Sequential mutants of a 64-residue minibinder against an archaeal EMAP domain protein

The target was an EMAP domain protein from Archaea, and the binder was a minibinder of 64 residues. Every structure, contact and effect on binding described here was computed by a model that predicts complexes and judges their interfaces; nothing was measured.

Target sequence: MDLRVGRVETAEGIDDADDLARLEVDIGVETRQIVAGIKQLHDLDAVEGQKIVVVANLEQTELFGYKSNGMVLAAGDQADLLTTHEDAKPGERVR
Starting binder sequence: STVFAALLAAYNGKRDKVTVFGANPDVTFTAEVKSYDPETNTFELKLYDKDGEAYEVLVKVRPQ

In silico complex, binder last:
């Protein structure tokens, strides 16, 4: 898989969905909209600015009318977000 | 959380692998725990995808 470092620029709950948020994620070469099931599990304001791990080579999908161009990796039933060391920059491949 | 207990058990040698998910349940990884920092509650993981490709990541486990 193509795993990339991303930085969350914005995170907003999707009003019509119980569990979904839409994120704008800087992956270096571009910013992508990604839909993630973290609305009820995170303070979305606190997610903004965080470095995350993005699966960057998935087919585009659509959830609740929003396009999703990737997937954010999380662990466990609390969706703890995977991240990278502080010196990794948005768009770098996770190795 | 249950993921915290699983990662700690793996770190202590009581468990070999832990399953990690993306938002899509069809995208899964297994994790090997490389280190644990109790001051930050942060695990350093080596993830393996289904093709066996490896990736180094961190997870900070939040309190419930």

The first mutant carried two mutations in the binder, L to K at position 47 and E to S at position 56. L47, on the third strand, made only light contact with the target's L82. E56, on the fourth strand, was joined to the target's R95 by paired backbone hydrogen bonds and also lay against that residue. The double mutant was predicted to bind far more weakly than the starting design, which therefore remained the running best. The model did not place the mutant reliably, so its new contacts cannot be read. A plausible reason is that serine, short and uncharged, could no longer offer R95 the negative charge of glutamate, although the share of each mutation is unknown.

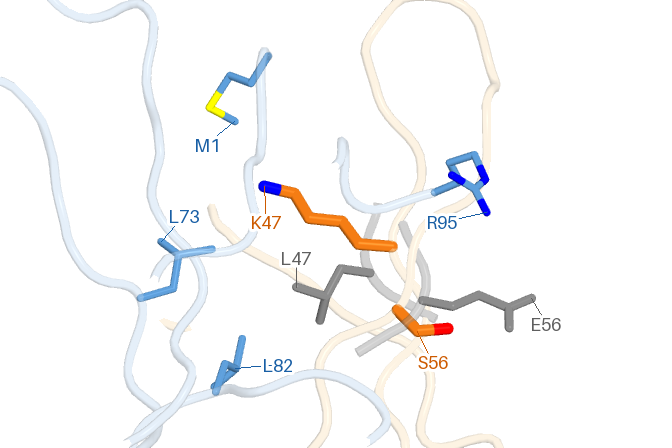
Close-up of L47K and E56S laid onto the earlier design's pose, with the old side chains in gray, the new ones in orange and the target's M1, L73, L82 and R95 in blue. Here and below, any dashes link polar atoms that lie close in one sampled model; the discussion ignores those that don't recur across predictions.

The second mutant combined V to L at position 3 with V to I at position 27. V3, on the binder's first helix, lay against A75 and G76 of the target, while V27, in a loop, rested on M1 and M71. Together the mutations were predicted to improve binding, and both were carried forward in a new running best. L3 kept its two neighbors and also reached D80; I27 kept both methionines and added L58. N24 of the binder lost its contact with M71. The likely benefit is that slightly larger greasy side chains covered more of the target's surface, but the pair was not separated.

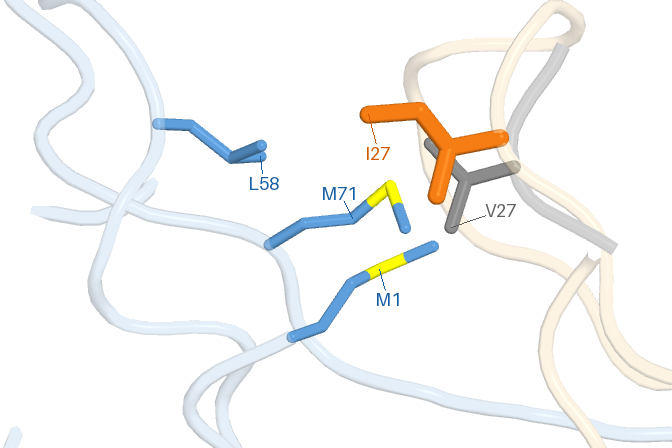
Close-up of V27I beside the target's M1, L58 and M71.

Next came T to I at position 42 and K to R at position 46, both on the binder's third strand. Neither original residue had a steady contact with the target. The mutant was predicted to bind more weakly than the running best, so neither mutation was kept. The new side chains found no steady contact either. The one recorded loss was elsewhere, in the backbone pairing between the binder's F21 and the target's A74. Why changes away from the interface should have disturbed it is not evident from the contacts.

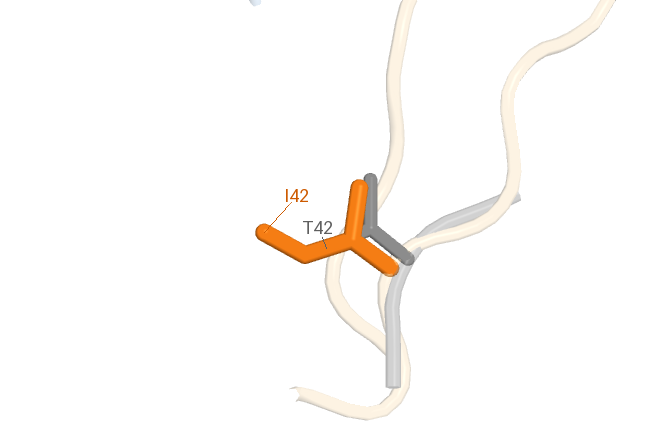
Close-up of T42I, with no target residue close enough to be drawn.

In another mutant, I to L at position 27 was joined by V to H at position 57. I27 touched M1, L58 and M71 of the target, and V57, on the fourth strand, lay against V53. The combination was predicted to be very harmful, and the running best stood. L27 held on to all three of its neighbors, but H57 left V53 for V94 and R95. The side chains of the binder's D49 and Y55 also lost their hydrogen bonds to the backbone of M1. One possible reason is that histidine, larger and more polar than valine, did not suit the place beside V53.

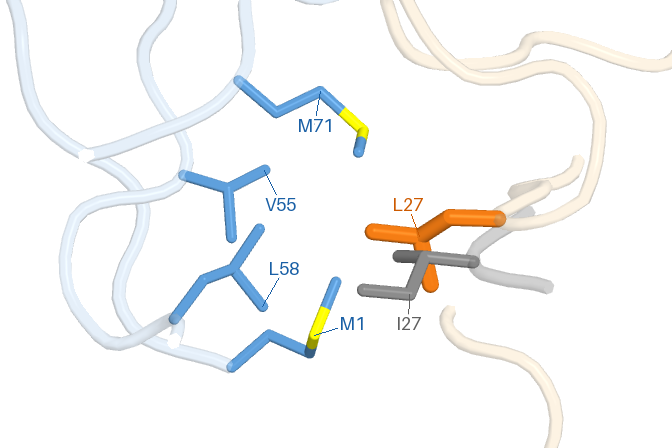
Close-up of I27L beside the target's M1, V55, L58 and M71.

Position 27 was changed again, this time from I to F, together with F to S at position 29. F29, on the second strand, was packed among M1, L3, V55 and L73 of the target, close to the methionine that I27 also touched. This mutant was predicted to bind far more weakly, and the running best was retained. No dependable placement was obtained, so there are no new contacts to interpret. Serine is small and polar, and probably could not fill the greasy site that phenylalanine had occupied, though the change at position 27 may have contributed.

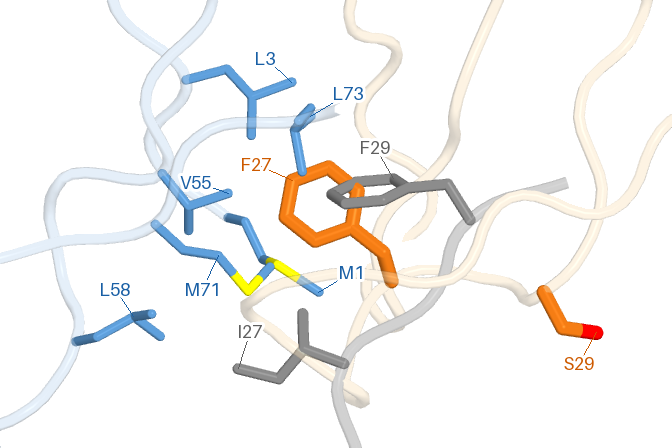
Close-up of I27F and F29S laid onto the earlier design's pose, with the target's M1, L3, V55, L58, M71 and L73.

The following mutant had K to S at position 17, in a loop, and A to S at position 54, on the fourth strand. K17 had no steady contact with the target, and A54 only brushed R95. The pair was predicted to be helpful, and both serines were carried into the running best. S17 still had no steady partner, and S54 touched R95 as lightly as alanine had. The direct contacts therefore offer no explanation for the gain, nor do they show which serine mattered.

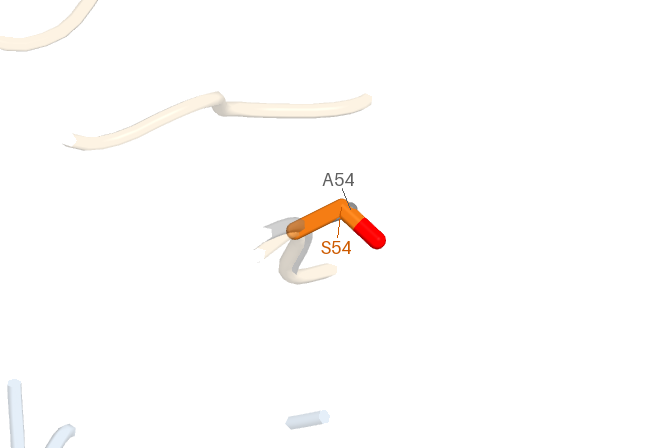
Close-up of A54S, with no target residue close enough to be drawn.

T to V at position 2 was then paired with L to E at position 58. T2, on the first helix, grazed the target's D77. L58, on the fourth strand, was paired with T83 through the backbone, and its side chain lay across T83, T84 and H85. The mutant was predicted to impair binding severely, so the running best did not change. E58 kept the backbone pairing and its contacts with the two threonines but lost H85, while V2 had no steady contact. Elsewhere, the binder's V20 lost L73 and L82, and L3 lost D80. A charged side chain was probably a poor replacement for a greasy one at position 58.

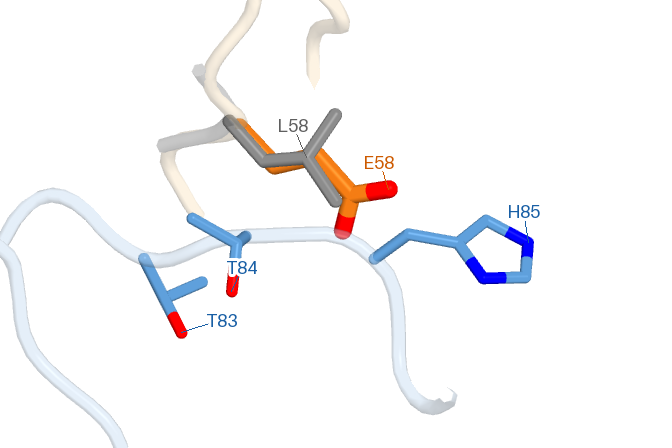
Close-up of L58E beside the target's T83, T84 and H85.

Position 58 was tested with a neutral polar residue as well, L to N, alongside N to F at position 24. In the running best, N24 sat in a loop and barely met M71, while L58 had the contacts already described. The outcome was again a prediction of far weaker binding, and neither mutation was adopted. N58 preserved the backbone pairing with T83, and its side chain formed a hydrogen bond to the backbone of T84, but contact with H85 disappeared. F24 settled against L63 of the target. The new hydrogen bond evidently did not make up for what was lost, which may include leucine's greasy bulk.

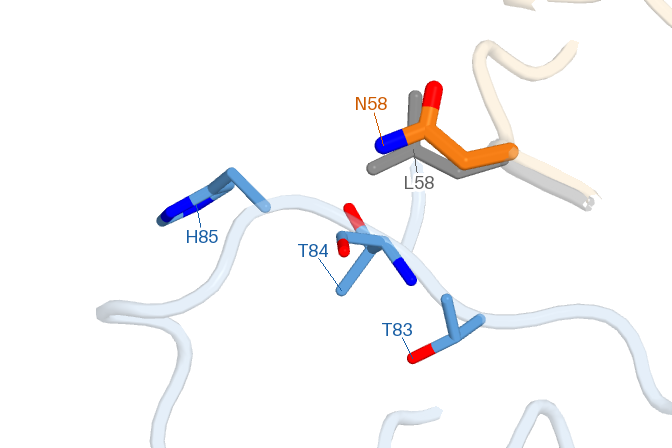
Close-up of L58N beside the target's T83, T84 and H85.

The next pair was A to Q at position 23 and V to Y at position 57. A23, in a loop, lightly touched V35 and M71 of the target; V57 lay against V53. This mutant, too, was predicted to bind far more weakly than the running best, which was kept. The contacts themselves had multiplied: the side chain of Q23 formed a hydrogen bond to the backbone of G37, and Y57 reached V53, L82, T84 and V94. Against this, the side chain of D49 lost its hydrogen bond to the backbone of M1. Both new residues were much larger than the old ones, and a likely reason is that they were hard to fit without disturbing their surroundings.

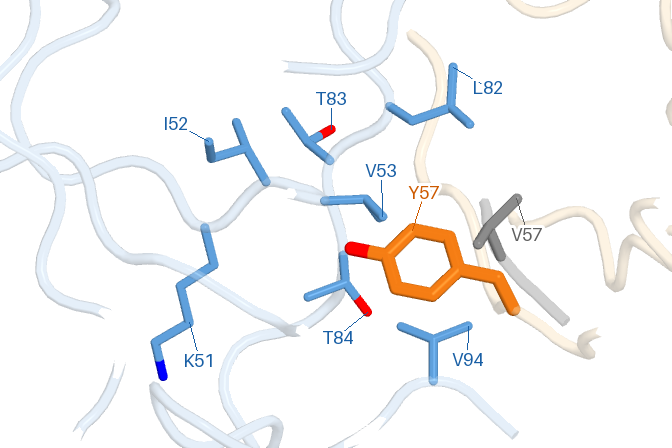
Close-up of V57Y beside the target's K51, I52, V53, L82, T83, T84 and V94.

I to L at position 27 returned in a mutant that also had F to H at position 29. The original residues shared contact with M1; I27 also met L58 and M71, and F29 met L3, V55 and L73. The pair was predicted to be very harmful, leaving the running best in place. The model again gave no reliable arrangement, so the fate of these contacts is unknown. Histidine is aromatic like phenylalanine but smaller and more polar, which probably made it a poor match for such greasy surroundings.

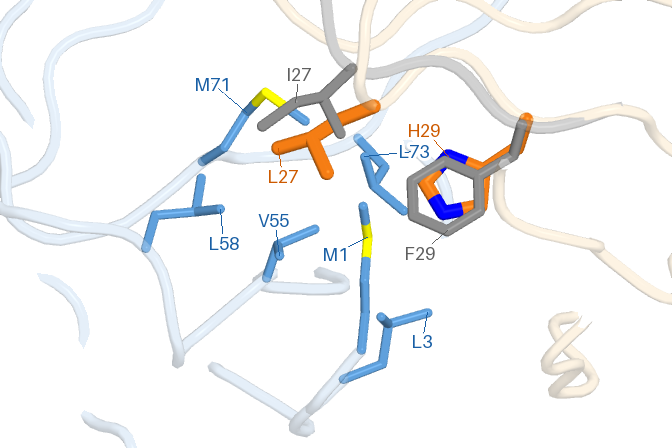
Close-up of I27L and F29H laid onto the earlier design's pose, with the target's M1, L3, V55, L58, M71 and L73.

A mutant with A to M at position 23 and V to I at position 57 placed greasy residues at both sites. A23 had only faint contact with V35 and M71, and V57 lay against V53. Binding was predicted to be much weaker, and the running best was unchanged. M23 covered A36, I38 and A79 and gained backbone pairing with V72, while I57 kept V53 and added T84 and V94. The whole binder, however, shifted on the target, and F29 lost V55. The extra bulk probably forced this shift, so that new contacts came at the expense of the older arrangement.

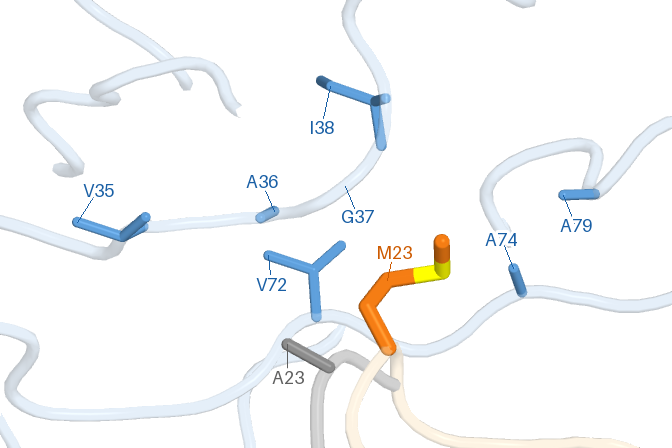
Close-up of A23M beside the target's V35, A36, G37, I38, V72, A74 and A79.

E to D at position 56 was combined with V to K at position 59, both on the fourth strand. E56 faced R95 with its backbone pairing intact, and V59 lay against D80 and L82 of the target. The mutant was predicted to bind far more weakly, so both original residues stayed. D56 kept its negative charge but made only slight contact with V94 and R95, and the backbone pairing was gone. K59 gained L81, including a hydrogen bond from its side chain to that residue's backbone. Aspartate's shorter side chain may have been unable to meet R95 as glutamate did; lysine's charge, opposite to that of D80, was not enough to rescue the pair.

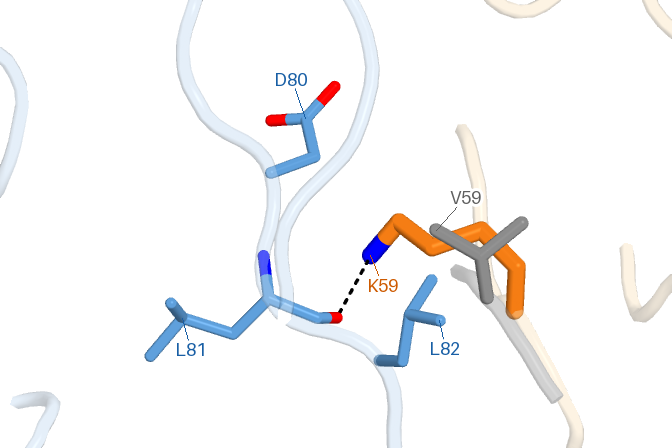
Close-up of V59K beside the target's D80, L81 and L82.

Two aromatic residues were introduced next, by G to W at position 22 and E to Y at position 56. G22, in a loop, just touched M71 and V72, and E56 had its usual pairing with R95. The prediction was of far weaker binding than the running best, which carried on unaltered. W22 spread over L73, A74, A75 and L82, whereas Y56 barely met V94 and R95 and lost the backbone pairing. V20 of the binder no longer touched L73 or L82, two of the residues that W22 now covered. Tryptophan's size probably displaced existing contacts, while tyrosine lacked glutamate's charge.

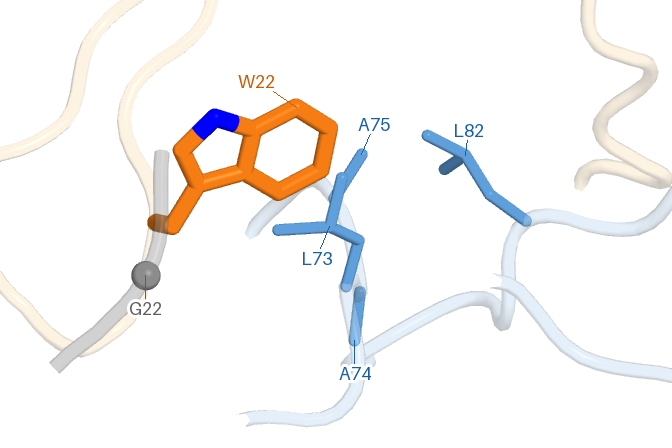
Close-up of G22W, with the old binder laid onto the new pose, beside the target's L73, A74, A75 and L82.

L to K at position 3 was tried with R to Q at position 62. L3 lay against A75, G76 and D80. R62, in a loop near the end of the chain, formed a salt bridge with D80 and side-chain hydrogen bonds to H42 and to the backbones of L41 and Q78. The mutant was predicted to impair binding plainly, though not drastically, and was not carried forward. K3 only skimmed Q78 and D80, and Q62 had no steady contact at all. New contacts from the binder's V18, T19 and V20 to A75 and G76 did not offset this. Glutamine has no charge with which to replace the salt bridge, a likely part of the loss.

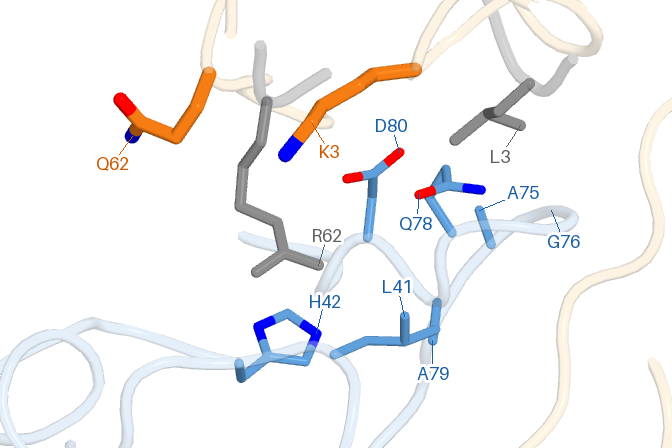
Close-up of L3K and R62Q beside the target's L41, H42, A75, G76, Q78, A79 and D80.

In the mutant with L to I at position 47 and V to E at position 59, the original residues both lay against L82, and V59 touched D80 as well. The change was predicted to be very harmful, and the running best held. I47 made only light contact with L3, L73 and L82 of the target. E59 stayed near D80 and L82, which brought two negative charges close together. Their repulsion is a plausible reason for the weaker prediction, although F29 and V57 also lost contacts with V55 and V53.

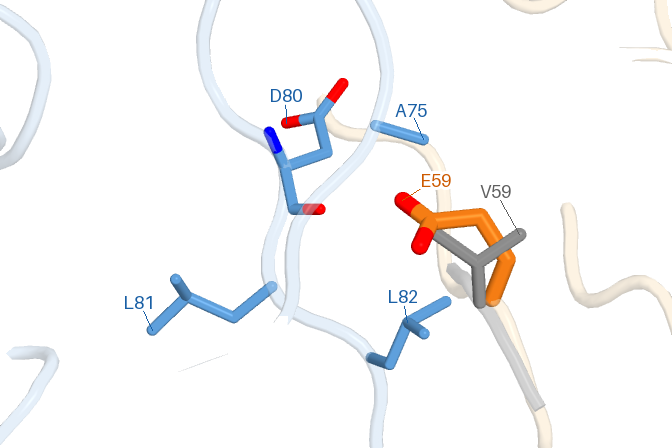
Close-up of V59E beside the target's A75, D80, L81 and L82.

Both positions were then cut back, with L to G at position 47 and V to A at position 59. Again the starting contacts were L82 for both residues and D80 for V59. The mutant was predicted to bind far more weakly, and neither mutation was retained. G47 had no steady contact, and A59 merely grazed L81 and L82. V20 moved from L73 and L82 to A75, and L3 lost D80. The simplest inference is that too little greasy surface remained near L82.

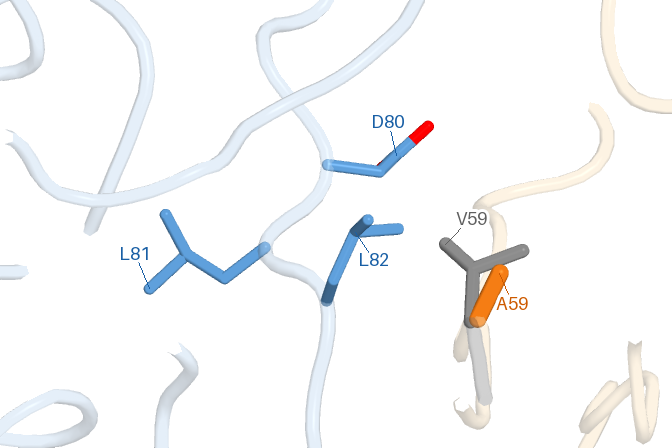
Close-up of V59A beside the target's D80, L81 and L82.

V to I at position 59 was a gentler change, made together with Q to K at position 64. V59 contacted D80 and L82, and Q64, at the end of the chain, lightly touched Q78. Even so, the pair was predicted to impair binding severely, and the running best was left as it was. I59 and K64 kept the same neighbors as the residues they replaced. Away from the mutations, V20 lost L73 and L82, and L3 lost D80. The direct contacts do not account for so large an effect; isoleucine's added bulk may have been enough to unsettle a close fit.

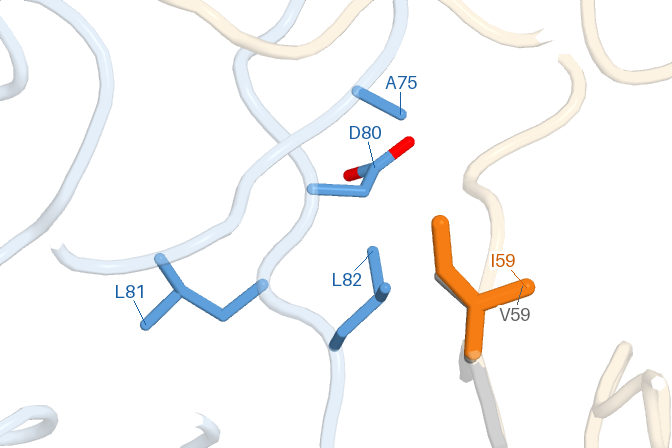
Close-up of V59I beside the target's A75, D80, L81 and L82.

Another mutant had F to V at position 21 and, once more, I to L at position 27. F21, on the first strand, was joined to A74 by backbone pairing and lay across A74, A75 and G76; I27 had its contacts with M1, L58 and M71. The mutant was predicted to bind more weakly, by a plain margin, and was set aside. V21 barely touched A74 and lost the backbone pairing, while L27 lost L58. Valine is much smaller than phenylalanine and probably left the flat, small-residue surface around A74 poorly covered.

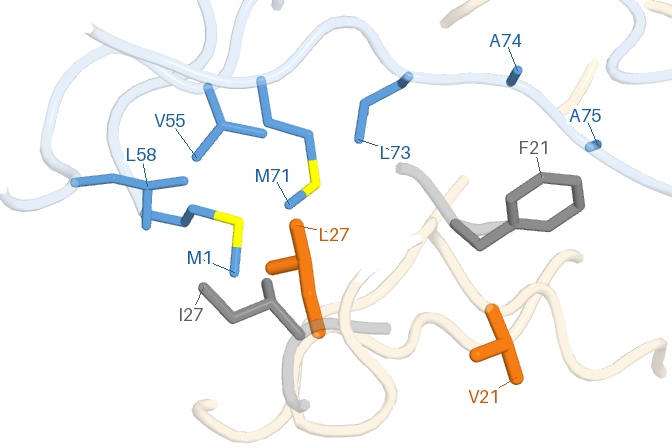
Close-up of F21V and I27L beside the target's M1, V55, L58, M71, L73, A74 and A75.

The overall best design was therefore the running best that carried L3, S17, I27 and S54, and it was predicted to bind far more tightly than the starting design.

Final binder sequence: STLFAALLAAYNGKRDSVTVFGANPDITFTAEVKSYDPETNTFELKLYDKDGESYEVLVKVRPQ

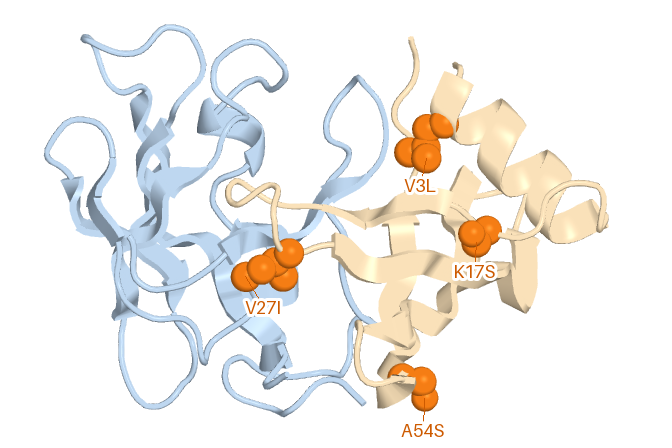
The whole final complex, with the target in pale blue, the binder in pale orange and the side chains that differ from the start as orange spheres.

Taken together, the predictions favor a binder that covers this target with closely fitted greasy side chains and adds a few well-placed polar ones. Around the target's M1, L3, L58, M71 and L73, they favor isoleucine at position 27 and phenylalanine at position 29. Leucine or phenylalanine at 27 and serine or histidine at 29 all appeared in weaker mutants, though always in company. Leucine at position 3 and phenylalanine at position 21 suit the small residues from A74 to G76.

Along the fourth strand, valine is favored at positions 57 and 59 and leucine at 58. Larger residues at 57, and both larger and smaller ones at 59, accompanied large predicted losses, as did polar residues at 58. Leucine at 47 supports the same area through L82, but its replacements were always tested beside another change at a contact position, so its own weight is uncertain.

Among the polar positions, glutamate at 56 is favored opposite R95: serine, aspartate and tyrosine all came with far weaker predictions. Arginine at 62 is favored for its salt bridge with D80 and its hydrogen bonds nearby. D49 and Y55, whose side chains bond to the backbone of M1, were never changed, so their importance is only suggested.

The predictions advise against bulky residues at positions 22 and 23, polar replacements in the greasy contacts, and negative charge near D80. They also caution against counting contacts alone, since several mutants gained new ones and were still predicted to bind far more weakly. Because every mutant carried two mutations, these preferences are best treated as hypotheses to be tested one position at a time.